User: The target is a VOC family protein from Actinomycetes, possibly one domain of it: MRLYVPDADAVHRRAVEAGGTSVTKVTHLFFGDRVGRVRDPFGNLYWIQTHIEDVSEEELERRLADPEFVKAMEYVQSADFFPGRER

The starting design is a 93-residue minibinder: SETAVVLLILFLNYLLEEPPDSEYSSSSSAEEEEEEVHRYTSRRRLRRILDYVLRPYRNNRREFERLMRKHARPGTRTYRLLDHLMRRWFARQ

Predicted structure:
């Protein structure tokens, strides 16, 4: 399920404080959104997302060539079936 | 660049929320998969990304197809969608 919220960092933190599990911590992605994943105590997976910036065409081109943004996209989609793994 | 191709593949995976396992949604067409991704990203945004990623390969489609096979798994929804988008992009050149 995808949740578009004003502040993904705050919502992700509050979800974990309320008993959820961080699957991936909130990460800045190449298209200008911050995205994290949390699993609630019933096992439901939520994508928590906030649009932070409008990315110009010139900046998009730079980001599409940047290995750090590849790493970020890999991270937010990584599987996490083991507690205590990296976020 | 190869980096840009990888990022496009990861972006489509992200939009489709494709799990790493079986072809359980194998009944879906590329058209259905394209409609699904536009629930989460605009047609304009996807077109701009495609133009940028594919433009260096406009005269070397085989190299792009090699990178697709290297970084995406045939039979996945992501691979089918990317193949469809690529074929349409090259048809318009």
């Amino acid at each position: 399920m995808r949740l578009y919220v004003p502040d993904a960092d705050a919502v992700h933190r509050r979800a974990v404080e309320a008993g959820g599990t961080s699957v991936t911590k909130v990460t800045h992605l190449f298209f200008g959104d911050r995205v994290g994943r949390v699993r609630d105590p019933f096992g439901n997976l939520y994508w928590i997302q906030t649009h932070i910036e409008d990315v110009s065409e010139e900046e998009l081109e730079r980001r599409l060539a940047d290995p750090e943004f590849v790493k970020a996209m890999e991270y937010v989609q990584s599987a996490d079936f083991f507690p205590g793994r990296e976020r | 660049s190869e980096t840009a191709v990888v990022l496009l593949i990861l972006f489509l995976n992200y939009l489709l929320e494709e799990p790493p396992d079986s072809e359980y949604s194998s009944s879906s067409s590329a058209e259905e998969e394209e409609e699904e991704v536009h629930r989460y990203t605009s047609r304009r945004r996807l077109r701009r990304i495609l133009d940028y990623v594919l433009r260096p390969y406009r005269n070397n489609r085989r190299e792009f197809e090699r990178l697709m096979r290297k970084h995406a798994r045939p039979g996945t929804r992501t691979y089918r969608l990317l193949d469809h988008l690529m074929r349409r992009w090259f048809a318009r050149q």

Where does it sit?

Model: Its first and third helices meet the target's helical stretch from E57 to Q77, loop residues F30 and F31, and strand residues including R2, W47 and Q49. Every structure and binding outcome here is computed, not measured.

Mutations are always in the binder, and the residues they contact are the target's. Each mutant is built on and compared with the reference, the best design so far.

User: What does F11T/Y14D do?

Model: F11 rests against F30, F31 and M73. Y14 contacts R2, F31, W47 and M73, and hydrogen-bonds to R2, Q49 and Q77. Predicted affinity is far lower, with no reliable pose. Small polar side chains probably cannot cover this hydrophobic patch.

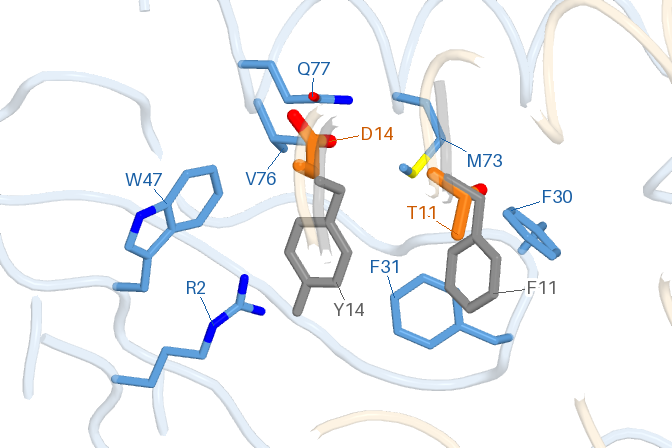
F11T/Y14D laid onto the earlier pose near F30, F31 and W47, with old side chains gray, new ones orange and target residues blue. The close-ups each come from a single predicted structure, whose polar contacts are dashed; the discussion ignores those that don't recur across predictions.

User: And Y14E/I49M?

Model: Besides the Y14 ring, this replaces I49, which touches L60 and L64. The mutant is a far poorer predicted binder and has no dependable pose. Burying a charge at 14 is a plausible cause, though I49M may contribute.

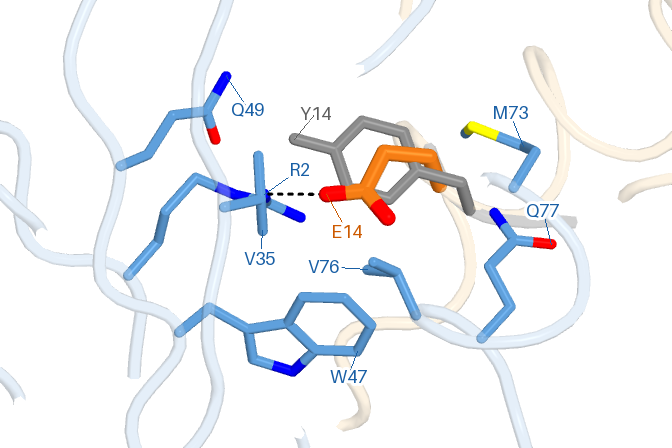
Y14E near target R2, W47 and Q49.

User: What about L7Q/Y40R?

Model: L7 sits among F30, L64, F69, V70 and M73, while Y40 touches R2. This is a better predicted binder and becomes the reference. Q7 keeps those contacts except M73 and hydrogen-bonds to the backbone of R63 and L64, which may anchor the helix. R40 touches R2 despite their like charges. Neither mutation can be credited alone.

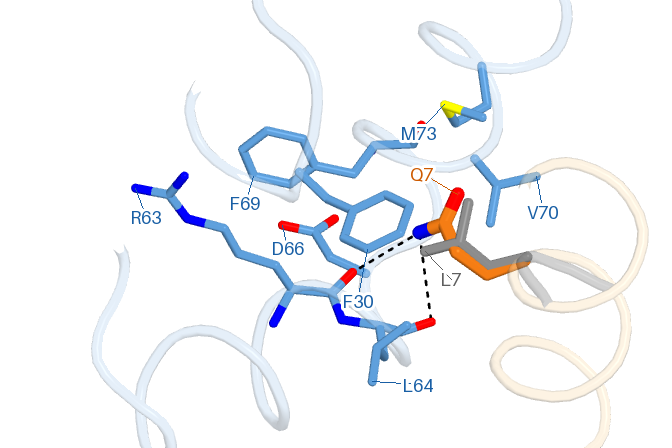
L7Q near target F30, R63 and L64.

User: How does A4F/F11L fare?

Model: A4 grazes L64 and A65, and F11 covers F30, F31 and M73. The mutant is less likely to bind, by the model. F4 packs against L64 and A65, but L11 misses M73, and binder Q7 loses its bond to L64. Leucine may underfill its site, or F4 may shift the helix.

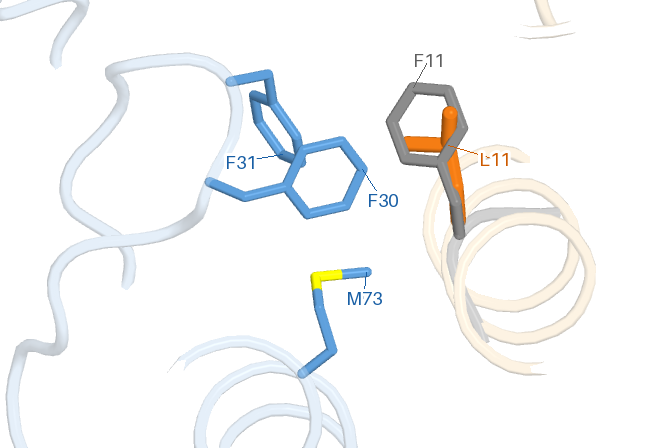
F11L near target F30, F31 and M73.

User: P20H/R44F?

Model: P20 brushes Q77, and R44 forms a salt bridge with E57. Predicted affinity is about the same. H20 makes no lasting contact, F44 meets F31 and D33, and binder R43 pairs with D33, perhaps offsetting the lost bridge.

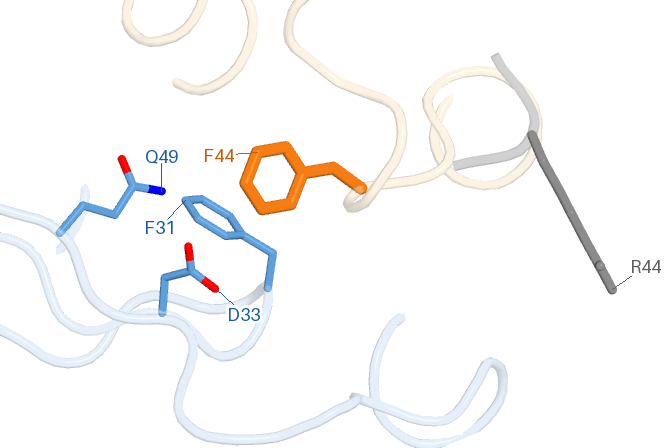
R44F near target F31 and D33, with the old binder laid onto the new pose.

User: What happens with L15S/Y52F?

Model: L15 hardly reaches R2. Y52 lies against E61 and L64 and hydrogen-bonds to the E61 backbone. The mutant is a comparable predicted binder. S15 has no stable contact, and F52 lies on E57, L60 and L64, suggesting the hydroxyl is dispensable.

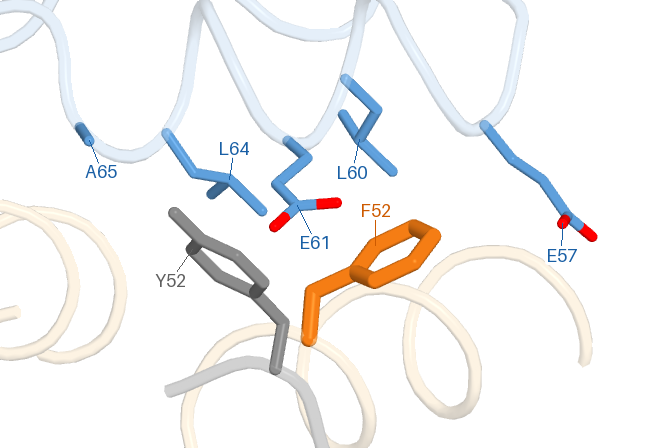
Y52F near target L60, E61 and L64.

User: And Q7L/R48F?

Model: Q7 bonds to the R63 and L64 backbone, and R48 pairs with E57. The model finds binding about as likely. L7 regains M73, while F48 contacts E57, L60 and E61. Added nonpolar contact may replace the polar bonds, so glutamine at 7 does not look essential.

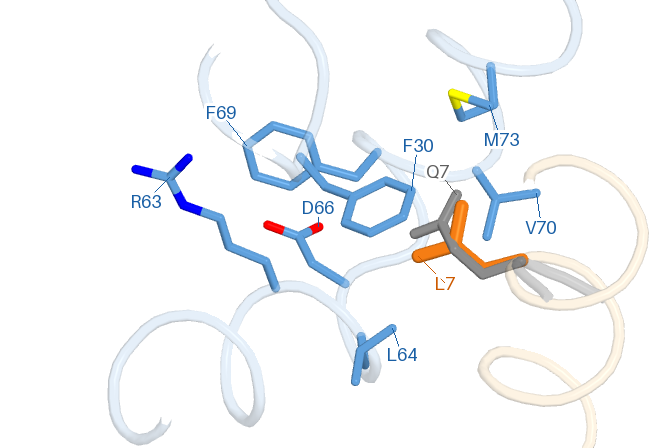
Q7L near target F30, L64 and M73.

User: What about S1N/Q7Y?

Model: S1 only skims A65, whereas Q7 nestles between F30, L64, F69 and V70. Predicted affinity is much lower, and no pose is trustworthy. With S1 so peripheral, crowding by tyrosine is the likelier cause.

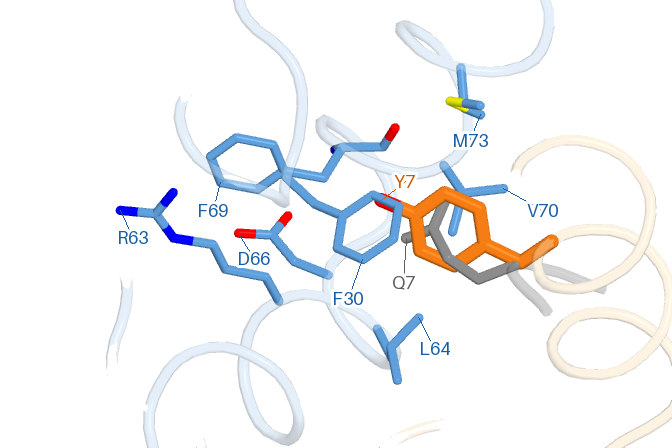
Q7Y near target F30, L64 and V70.

User: Q7W/R48H?

Model: Q7 occupies that same pocket, and R48 bridges to E57. By the model, this mutant is far less likely to bind, and its placement is uncertain. Since position 48 accepts phenylalanine, the bulky tryptophan is the main suspect.

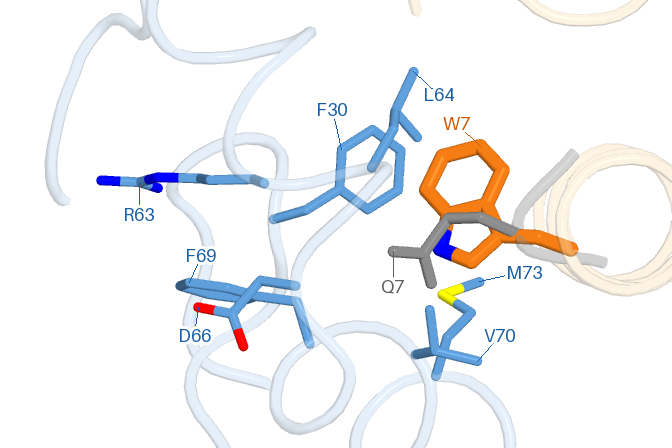
Q7W near target F30, L64 and F69.

User: How about N13R/R40F?

Model: N13 hydrogen-bonds to Q77, and R40 sits by R2. Predicted affinity barely moves. R13 touches Q77 without the bond, and F40 contacts R2 and Y4. Removing the like-charge pairing brings no evident gain here.

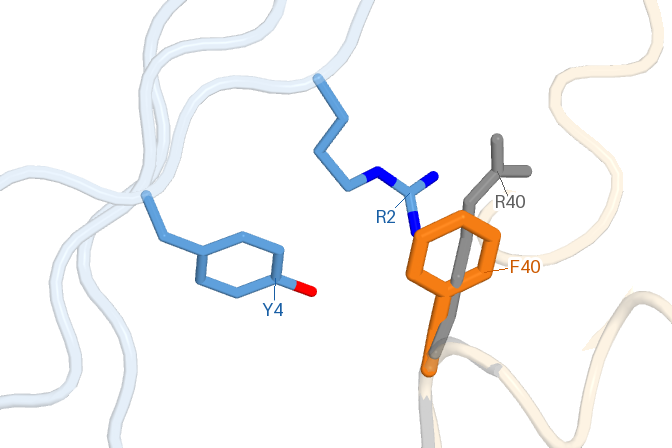
R40F near target R2 and Y4.

User: And R40Q/R45Q?

Model: R40 neighbors R2, and R45 just reaches F31. This is a similar predicted binder. Both glutamines only graze the target, Q40 at R2 and Y4, Q45 at F31 and L60, so these positions probably contribute little.

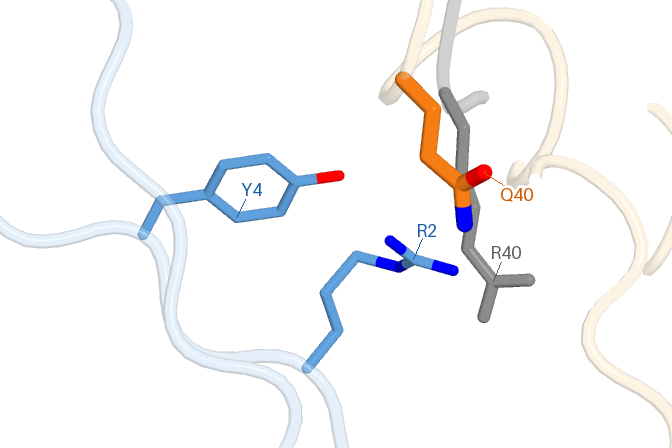
R40Q near target R2 and Y4.

User: What does R44L/R48Q do?

Model: Both arginines form salt bridges with E57. The modelled likelihood of binding is essentially unchanged. L44 has no regular partner, and Q48 scarcely meets E57. Such bridges may be worth little because water competes for the charges.

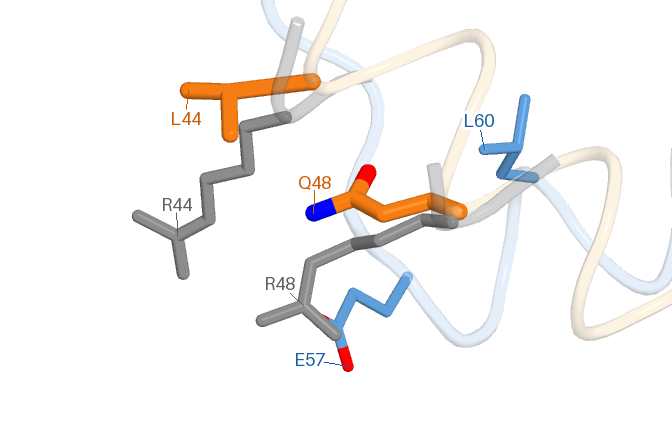
R44L/R48Q near target E57 and L60.

User: N13R/Y52I?

Model: N13 bonds to Q77, while Y52 contacts E61 and L64. Predicted affinity is higher, making this the reference. R13 both packs against and hydrogen-bonds to Q77, and I52 touches L60, E61 and L64. Isoleucine may fit those leucines more snugly. N13R gives no gain alongside R40F, which points toward I52 without isolating it.

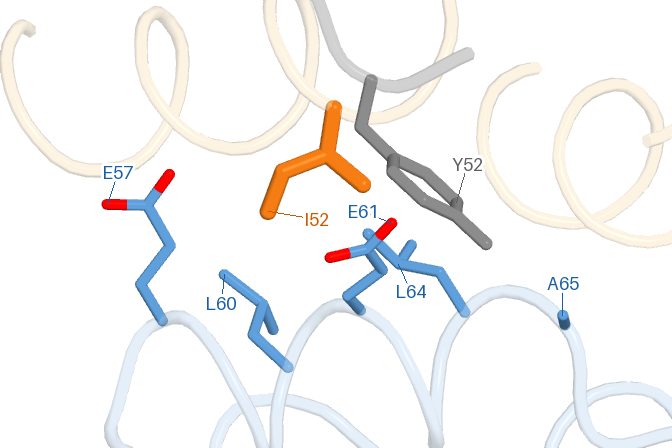
Y52I near target L60, E61 and L64.

User: What about E17G/S28E?

Model: E17 pairs with R2 and touches W47, while S28 has no consistent contact. The mutant is an equivalent predicted binder. G17 hardly meets R2, E28 finds no partner, and binder Y14 loses some contact with R2. This salt bridge also seems optional.

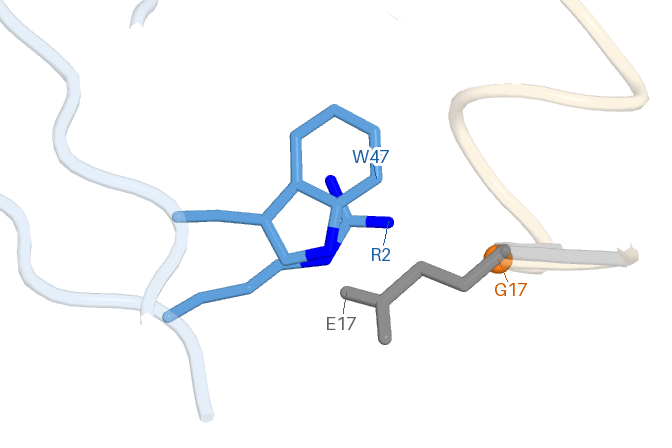
E17G near target R2 and W47.

User: And Q7N/Y14F?

Model: Q7 now bonds to the backbone of R63, L64 and V70. Y14 contacts R2, L29, F31, V35, W47 and M73, its hydroxyl bonding to R2 and Q49. Predicted affinity holds about level. N7 retains the L64 bond, and F14 keeps all the packing, so the ring probably matters more than the hydroxyl.

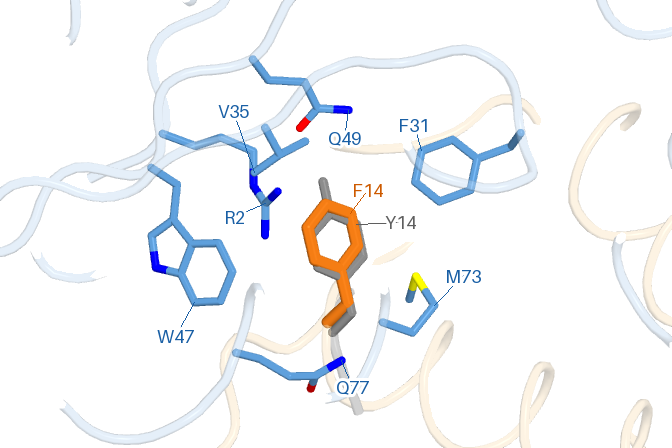
Y14F near target R2, W47 and Q49.

User: Y14L/I49L?

Model: Y14 fills that broad site, and I49 touches F30 and L64. The result is a poorer predicted binder. L49 keeps both contacts and adds L60, but L14 no longer packs against R2, L29 or V35. Leucine likely covers too little of the site.

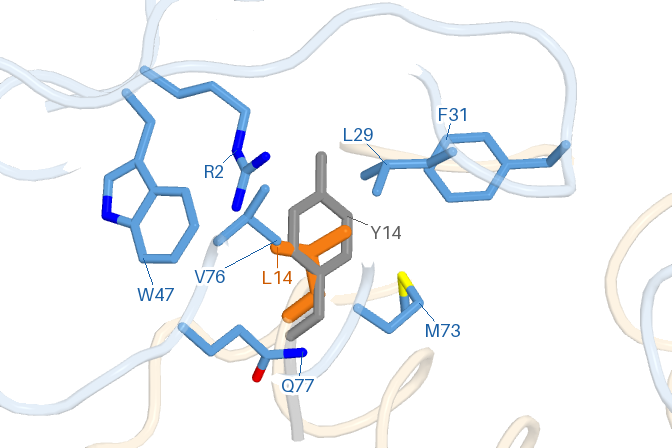
Y14L near target L29, F31 and W47.

User: How does F11W/R45K fare?

Model: F11 contacts F30, F31 and M73, while R45 touches F31 and pairs with D33. It is about as likely to bind, by the model. W11 keeps the same partners, and K45 loses steady contact. Position 11 apparently has room for a larger ring.

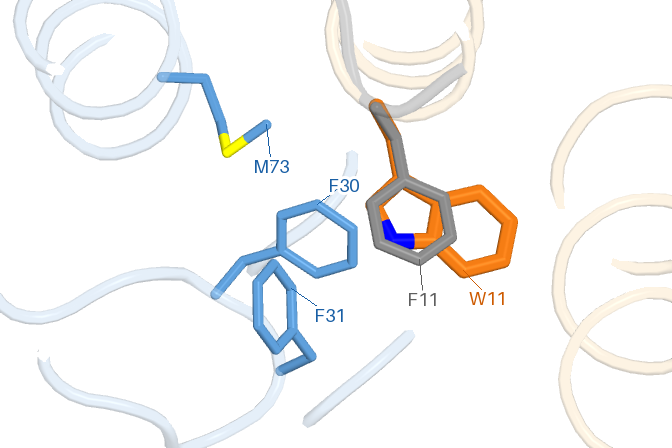
F11W near target F30, F31 and M73.

User: What about Q7Y/L10E?

Model: Q7 bonds to the backbone lining its pocket, and L10 rests on M73 and E74. Predicted affinity is far lower. Y7 contacts F30, L64, V70 and M73 but makes no backbone bonds. E10 hydrogen-bonds to Q77 but leaves M73 and E74. Crowding at 7 and charge repulsion from E74 could both contribute.

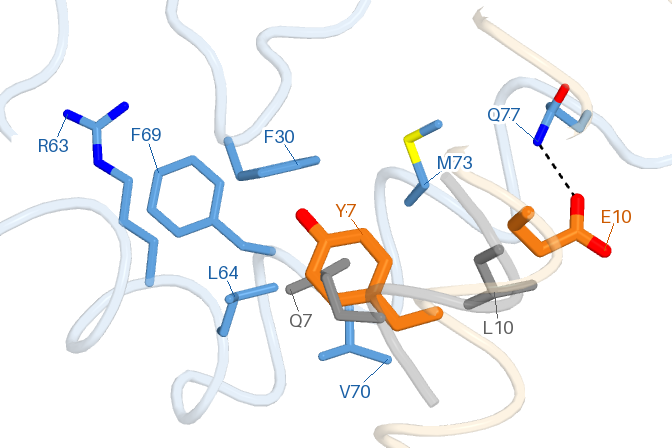
Q7Y/L10E near target F30, V70, M73 and Q77.

User: And L10P/R13E?

Model: L10 lies on M73 and E74, and both its backbone and R13 bond to Q77. The model makes this mutant less likely to bind. P10 still touches M73 and E74, and both new residues touch Q77, but the hydrogen bonds disappear. Proline may also distort the helix.

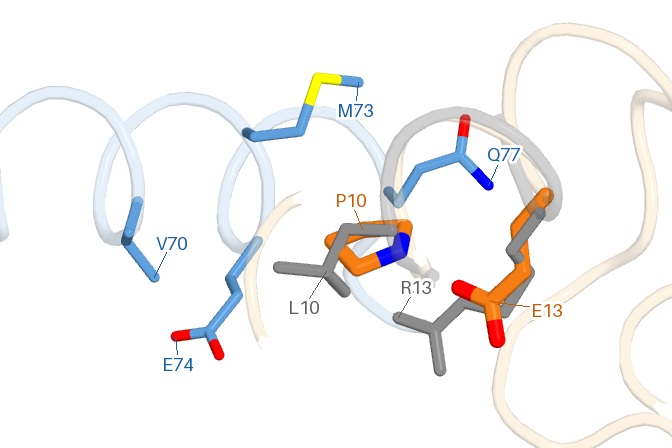
L10P/R13E near target M73, E74 and Q77.

User: Which design is best overall, and what does this target want?

Model: The best predicted binder carries L7Q/N13R/Y40R/Y52I: SETAVVQLILFLRYLLEEPPDSEYSSSSSAEEEEEEVHRRTSRRRLRRILDIVLRPYRNNRREFERLMRKHARPGTRTYRLLDHLMRRWFARQ

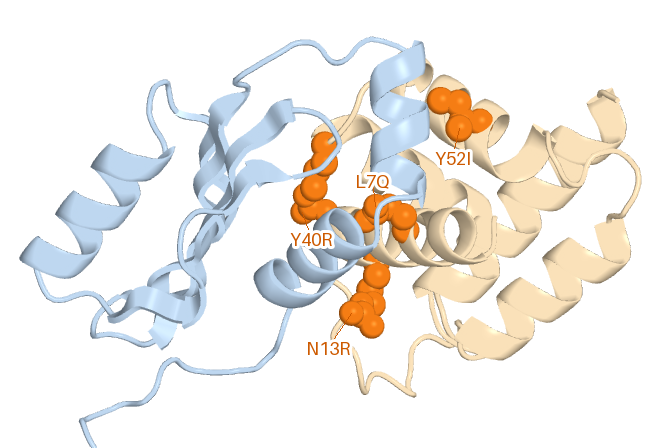
The final complex, target pale blue and binder pale orange, with side chains changed from the start as orange spheres.

The predictions favor an interface carried by binder positions 7, 10, 11 and 14. Position 7 suits a modest side chain such as glutamine, asparagine or leucine, between target F30, L64 and V70. Position 10 favors leucine over target M73. Positions 11 and 14 favor aromatics: phenylalanine or tryptophan at 11, against target F30 and F31, and tyrosine or phenylalanine at 14, by target W47.

In support, the predictions favor hydrophobic residues at 49 and 52 against target L64, with arginine at 13 reaching target Q77. Peripheral salt bridges appear expendable. Although these lessons all come from paired mutations, the predictions argue against large rings at 7, proline or glutamate at 10, and smaller, nonaromatic side chains at 11 or 14, especially acidic ones at 14.